Designing a nanobody against the RCK domain of YidE

How does a protein grip a surface where greasy and polar groups lie side by side? Burying a leucine is usually rewarding, but burying the asparagine or aspartate next door strips away water that something must replace. That is the problem posed by this patch of helices and loops on the C-terminal RCK domain of YidE, a putative transport protein from Escherichia coli O157:H7.

Here is the target: QQHESSRTNGGALIKTINIRVENPNLHDLAIKDVPILNGDKIICSRLKREETLKVPSPDTIIQLGDLLHLVGQPADLHNAQLVIGQ

And here is the starting nanobody: EVQLLESGGGEVQPGGSLRLSCAASGFTVGDNLMSWYRQAPGKQREWVSTIGRSGSTFYAESVKGRFTISRDNAKNTLYLQMSSLRAEDTAVYYCATPDIGRWDPLGLPYVYWGQGTLVTVKP

Modelled complex:
């Protein structure tokens, strides 16, 4: 039995948001070491620190105050806001 | 086993100063991110300050310029120097450090907390 094949059609629904790192417990962690960012659900496409914008890698260290440009489904992005910040 | 023990709280006049200490055991303070939080009566716990492993310091807007976080790695102790104290600073102050090896199902790291030390700024 049986498969839930199409309960949500959200697979095509991709959103972007900018989230500021406000959770101090995430300071100085590499992206690959933060579970909400280390997977196939959310892509961090840009990181802005002060006035510098860059394309992060899995080894990029995030810091308090960074602005992260995240791509993913709305539910996953909502969870990222709860973990990381606004 | 990780333990955090705050001390240095007490009563102080407005405009006064206190230094809080957090003695740590079971890990090295200098190798770990350390934070201070506070909880006023009837309010939710709020973040006050963080010192990262590299020594970078961060402060909540409400305390910038008045509080200084620091550490002494030889004594394995975290400090919060508080000055220009106000009635709004009355709270139980907690030190904390995350366990970056343990994460809850929501993706938040588990956090070790001390027992707290009470700071009362007289009206």
């Amino acid at each position: 039995q049986q498969h839930e094949s199409s309960r949500t059609n959200g697979g095509a629904l991709i959103k972007t948001i900018n989230i500021r790192v406000e959770n101090p417990n995430l300071h100085d962690l590499a992206i690959k070491d933060v579970p909400i960012l280390n997977g196939d659900k959310i892509i961090c496409s840009r990181l802005k620190r002060e006035e510098t914008l860059k394309v992060p890698s899995p080894d990029t260290i995030i810091q308090l105050g960074d602005l992260l440009h995240l791509v993913g489904q709305p539910a996953d992005l909502h969870n990222a806001q709860l973990v990381i910040g606004q | 086993e990780v333990q955090l023990l705050e001390s240095g709280g007490g009563e102080v006049q407005p405009g006064g100063s206190l230094r809080l200490s957090c003695a740590a055991s079971g890990f090295t303070v200098g190798d770990n991110l350390m934070s201070w939080y506070r909880q006023a009566p009837g309010k939710q716990r709020e973040w006050v300050s963080t010192i990262g492993r590299s020594g970078s310091t961060f402060y909540a807007e409400s305390v910038k310029g008045r509080f200084t976080i620091s550490r002494d790695n030889a004594k394995n102790t975290l400090y919060l120097q508080m000055s220009s104290l106000r009635a709004e600073d009355t709270a139980v102050y907690y030190c904390a450090t995350p366990d970056i090896g343990r994460w809850d199902p929501l993706g938040l790291p588990y956090v070790y907390w001390g027992q707290g030390t009470l700071v009362t700024v007289k009206p």

Residues are numbered sequentially along each chain, not by an antibody scheme. All the structures and outcomes are predicted computationally, not measured by experiment. Each design is made from the best one so far, the incumbent, and compared with it. Edits are always in the binder.

We begin in CDR2 with S56→T, where the serine just grazes the target's H27. The design scores about level with the starting nanobody, which remains the incumbent. The threonine finds no lasting contact with the target, so its extra methyl group seems to have nothing to do in this setting.

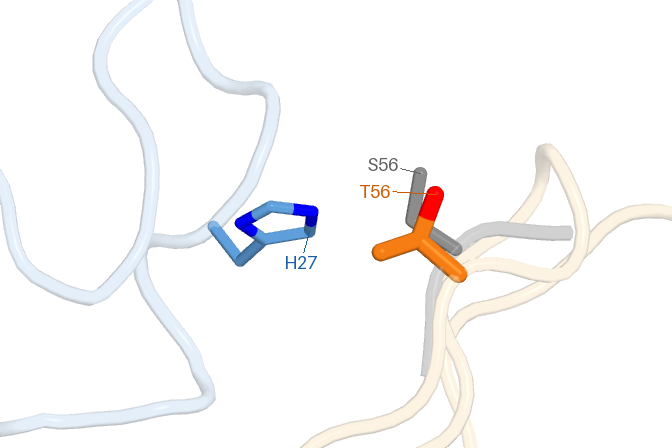
S56→T beside target H27, with the old side chain in gray, the new one in orange and the target's residues in blue. Only one of the repeated predictions is pictured each time, with dashes for its possible hydrogen bonds; only those that persist from model to model count as bonds in the text.

The next design pairs T50→I with F58→Y, both in CDR2. T50 brushes the target's P24 and L64, while F58 lies against its H27 and L64. The result is a predicted loss. The isoleucine presses on target P24, H27 and L64, and the tyrosine keeps the ring contacts and adds a hydrogen bond to target Q63. Elsewhere, binder S56 gains a hydrogen bond to H27, while binder L33 comes off P24. We cannot apportion the blame here, but added contacts evidently do not guarantee a better design.

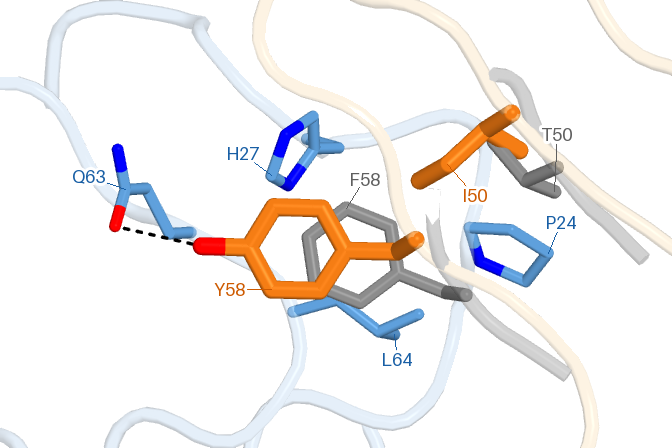
T50→I and F58→Y with target P24, H27, Q63 and L64.

Over in CDR3, G107→Y replaces a glycine that makes only glancing contact with the target's V83. The calculation strongly disfavors it. No reliable arrangement of the complex emerges, leaving no new contacts to inspect. Glycine fits tight spaces and allows backbone angles that other residues resist, and the loop may need either property.

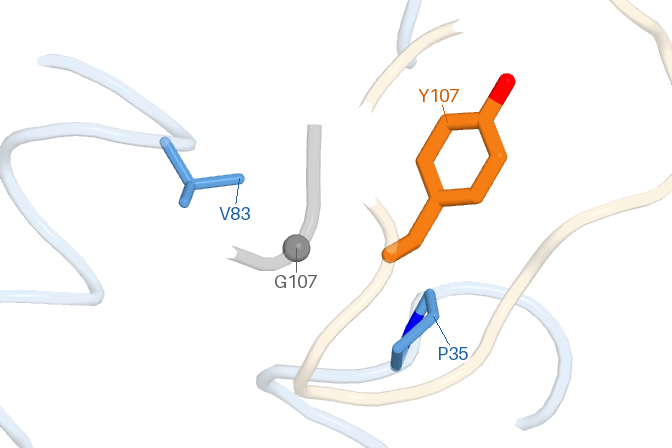
G107→Y, overlaid on the incumbent's pose, with target P35 and V83.

One residue back, we have L106→Y. This leucine also only skims the target's V83. The design scores below the incumbent. The tyrosine touches V83 just as lightly, so the contacts do not explain the difference.

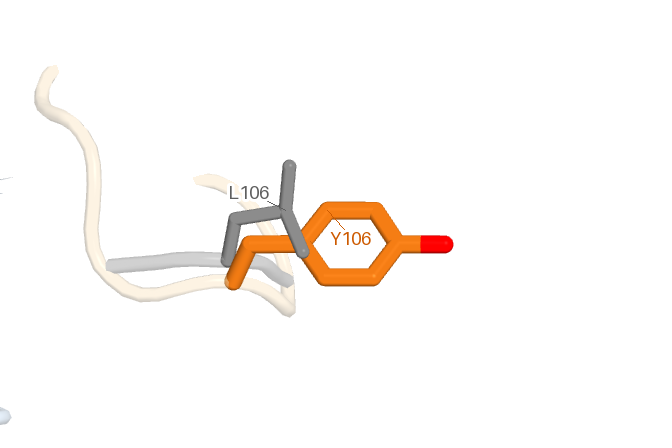
A close view of L106→Y in the binder.

Now consider P109→N, at a CDR3 proline that sits at the edge of contact with the target's N25 and L26. This is expected to be a much weaker binder. Its position on the target becomes uncertain. Proline restricts the backbone, so a plausible reading is that it shapes the loop in a way asparagine cannot.

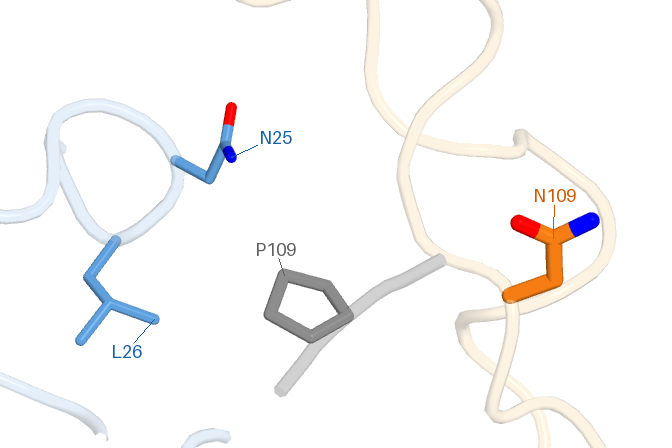
P109→N, overlaid on the incumbent's pose, with target N25 and L26.

Back in CDR2, F58→W enlarges the ring that rests on the target's H27 and L64. The design is far inferior by the score, and the nanobody cannot be placed with confidence. Perhaps the indole is too broad for the space beside these loop residues of the target.

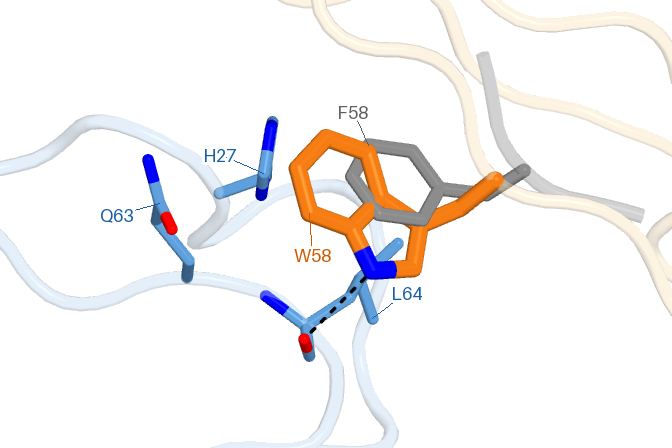
F58→W with target H27, Q63 and L64.

F58→R trades that same ring, again lying on target H27 and L64, for a long, positively charged side chain. The predicted loss is large, and no convincing complex forms in the model. Arginine ends in a wide, flat, strongly hydrated group, which may be hard to accommodate where the phenyl ring sits.

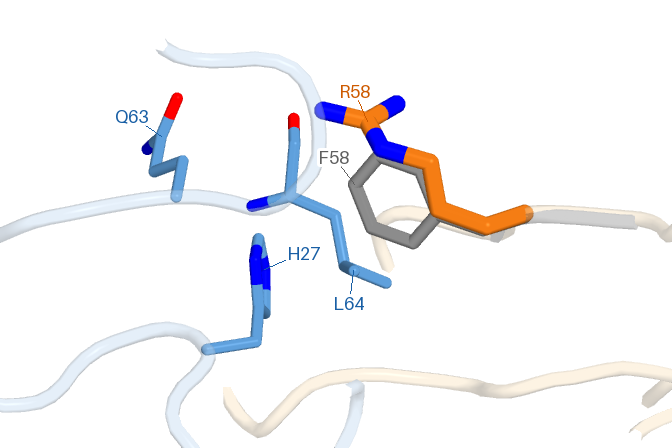
F58→R, overlaid on the incumbent's pose, with target H27, Q63 and L64.

We move to CDR1 for L33→T. The leucine leans on the target's P24 and H27. This design scores above the starting nanobody and becomes the incumbent. The threonine gives up P24 but stays against H27 and forms a hydrogen bond to its backbone. Around it, binder T50 settles onto target L64, R53 onto target D28, and W103 onto target V34. It seems that a smaller, polar side chain satisfies an exposed backbone group while letting its neighbors fit more closely.

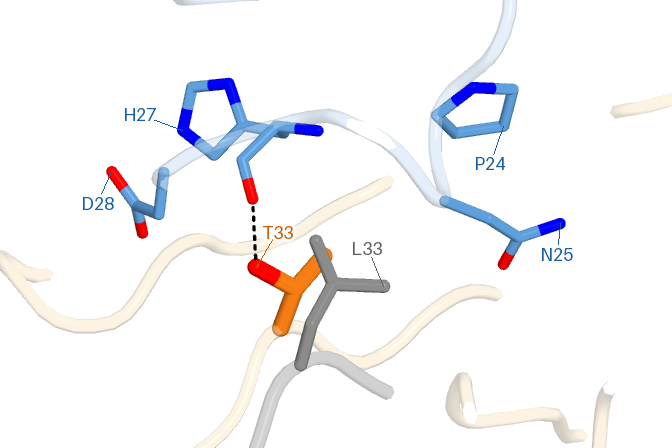
L33→T with target P24, N25, H27 and D28.

With T33 carried forward, L108→P alters a CDR3 leucine that nestles against the target's V83. The design falls far below the incumbent in score and has no dependable bound pose. Proline shortens the hydrophobic reach toward that helix and also constrains the backbone, and either could be responsible.

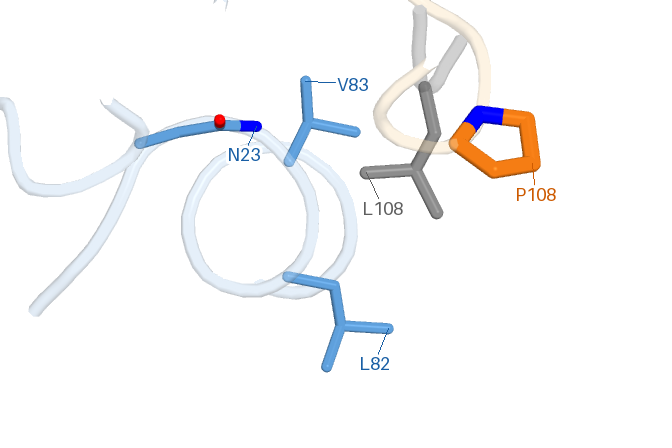
L108→P, overlaid on the incumbent's pose, with target N23, L82 and V83.

Next, S35→F in CDR1 comes together with G52→S in CDR2. The serine lightly touches the target's P24, and the glycine its H27 and D28. The pair is heavily disfavored by the calculation, which cannot settle on a binding geometry. Both edits add volume close to the target, so crowding is a reasonable guess, though we cannot tell which edit matters.

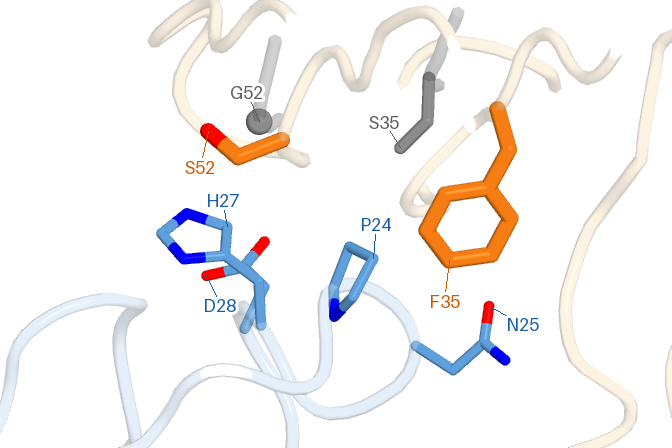
S35→F and G52→S with target P24, N25, H27 and D28.

Here is F58→Y on its own, adding a hydroxyl to the ring that covers target H27 and L64. It is expected to be a weaker binder than the incumbent. The tyrosine keeps both contacts. In CDR3, binder I100 gains packing on target L29, while P109 and V111 lose theirs on target N25. The hydroxyl finds no hydrogen bond to the target this time, and its bulk may nudge the nanobody out of position.

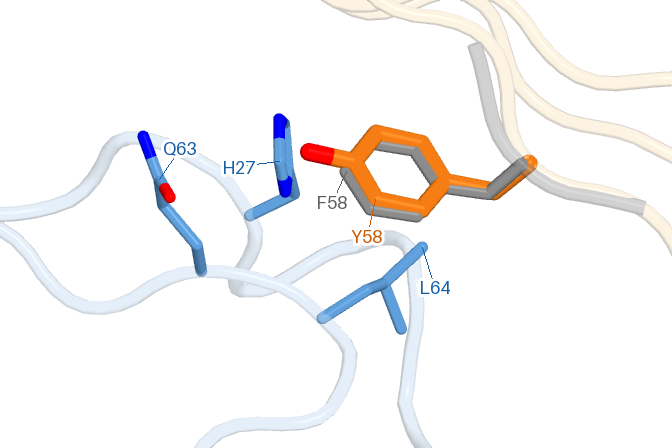
F58→Y with target H27, Q63 and L64.

G107→V puts a small, branched side chain on the glycine that grazes target V83. We see a large predicted loss, with no trustworthy placement of the binder. Since valine fares as tyrosine did, the position probably needs glycine's backbone freedom or has almost no room to spare.

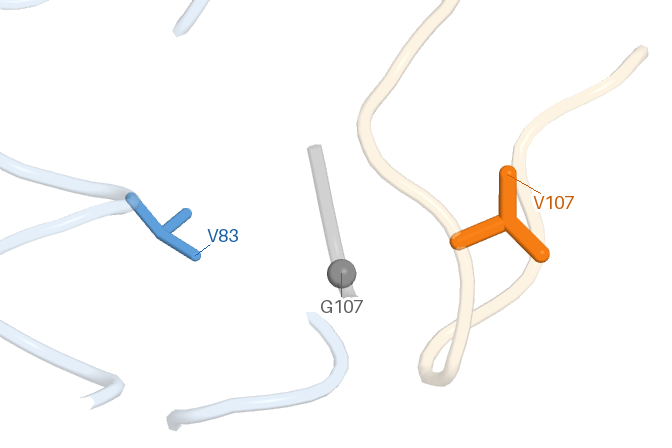
G107→V, overlaid on the incumbent's pose, with target V83.

Also in CDR3, I100→L moves a branch point without changing size. In the incumbent, the isoleucine scarcely reaches the target's L29. The calculation favors this design, and it takes over as incumbent. The leucine now sits against L29, and binder L106 comes to rest on the target helix bearing N79, L82 and V83. In exchange, binder W103 loses its packing on target V34, as do P109 and V111 on target N25. Branching farther from the backbone may reach L29 more easily and let the loop reseat itself.

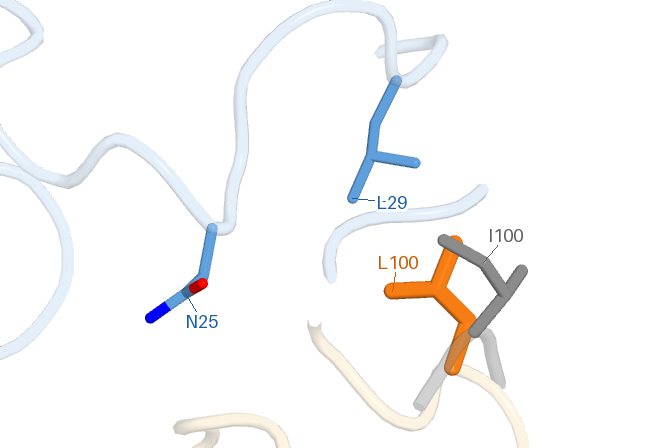
I100→L with target N25 and L29.

Keeping T33 and L100, we turn to G52→Y, at the glycine that brushes target H27 and D28. By the score it is far inferior, and the model gives no clear picture of the complex. The likely reading is that CDR2 passes too close to this target loop to admit a side chain, which would also fit the earlier design containing G52→S.

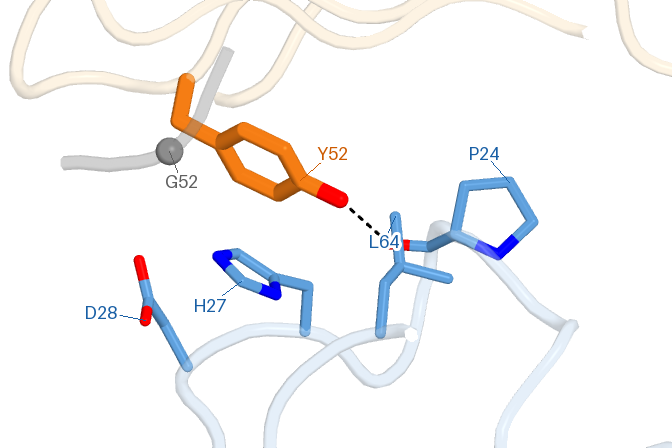
G52→Y with target P24, H27, D28 and L64.

Next door is R53→S. The arginine lies against the target's D28, forms a hydrogen bond to that residue's backbone, and also bonds to D28 through its own backbone. The edit brings a predicted loss. Serine keeps the bond from its backbone and makes another to D28, but the packing is gone. Binder T33 also loses its packing on target H27, and L106 on target L82. Arginine's long side chain apparently supplies a covering surface that serine's hydrogen bonding does not replace.

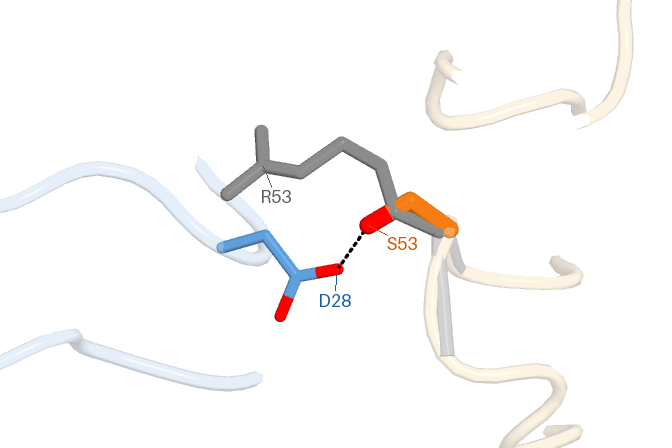
R53→S with target D28.

V111→N places an amide in CDR3, where the valine makes only faint contact with the target's N25. This design scores far below the incumbent. The asparagine does form a hydrogen bond to N25, and binder P109 packs there again. But binder L106 pulls away from target N79 and V83, and T33 no longer packs against target H27. The new bond may draw the loop toward N25 at the expense of more useful contacts on the helix.

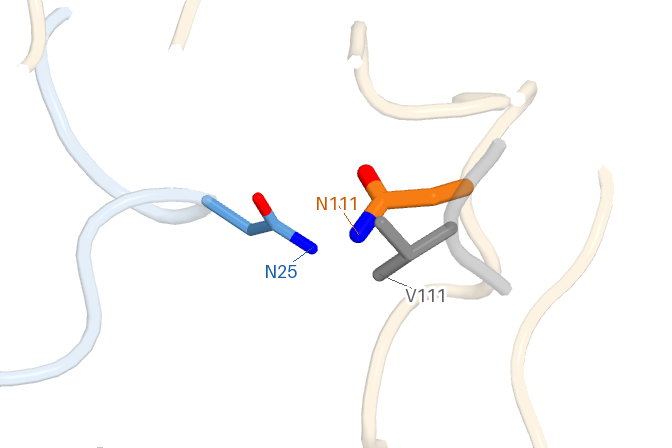
V111→N with target N25.

Now take S56→T and F58→K together. In the incumbent, S56 has no stable contact with the target, and F58 rests on its H27 and L64. The outcome is a predicted gain, and both edits are kept. The lysine preserves the packing on H27 and L64 and adds a hydrogen bond to the backbone of L64. The threonine lies against H27 and bonds to it through its own backbone. Binder W47 picks up target L64, T50 picks up target H27, and the backbone of S54 bonds to target D28. Packing is lost between binder T33 and target H27, T50 and target P24, and R53 and target D28.

Lysine's slender chain may stand in for the ring while delivering a compact hydrogen bond donor, where the broader tyrosine, tryptophan and arginine fit less well. Still, S56→T was neutral alone only in an earlier background, and F58→K is never tested alone, so the credit belongs to the pair.

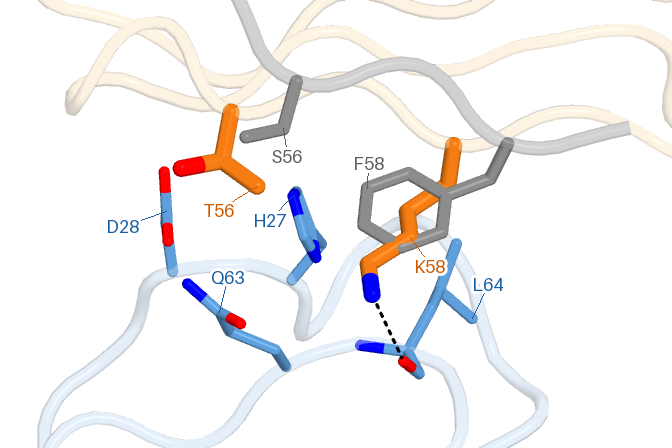
S56→T and F58→K with target H27, D28, Q63 and L64.

That design is the best overall. It carries L33→T, S56→T, F58→K and I100→L, scores far above the starting nanobody, and has a confidently predicted interface.

Its sequence is: EVQLLESGGGEVQPGGSLRLSCAASGFTVGDNTMSWYRQAPGKQREWVSTIGRSGTTKYAESVKGRFTISRDNAKNTLYLQMSSLRAEDTAVYYCATPDLGRWDPLGLPYVYWGQGTLVTVKP

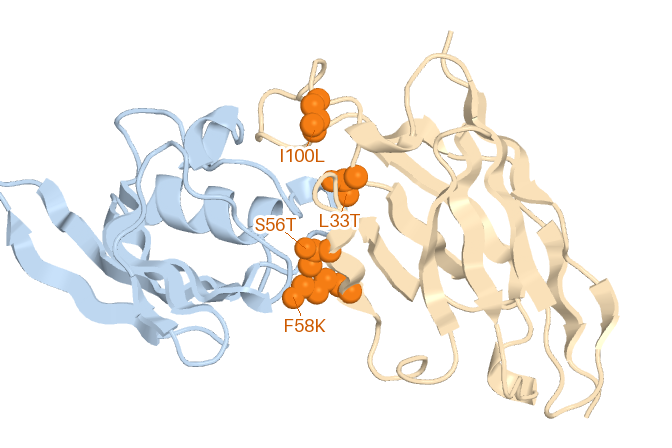
The whole final complex, with the target in pale blue, the binder in pale orange and the side chains that differ from the start as orange spheres.

So what does this target want? Around its H27, D28 and L64, the predictions favor close packing combined with hydrogen bonds, many involving a backbone. On the binder, that means a small polar threonine at 33, threonine at 56 together with lysine at 58, and arginine over serine at 53, where it joins S54 in holding target D28. Binder W47 and T50 complete the cover over target P24, H27 and L64.

From CDR3, the predictions favor hydrophobic side chains of suitable shape. Binder L100 meets target L29, W103 spans target L26, L29 and P35, and L106 and L108 lie along the target helix at N79, L82 and V83, while P98 rests on target N25.

They disfavor side chains at binder G52 and G107, broad replacements at 58, tyrosine at 106, proline at 108, and asparagine at 109 or 111. Several of those positions hardly touch the target, yet editing them brings large predicted losses. And in these predictions, a new hydrogen bond is a poor bargain when it comes at the cost of the packing around it.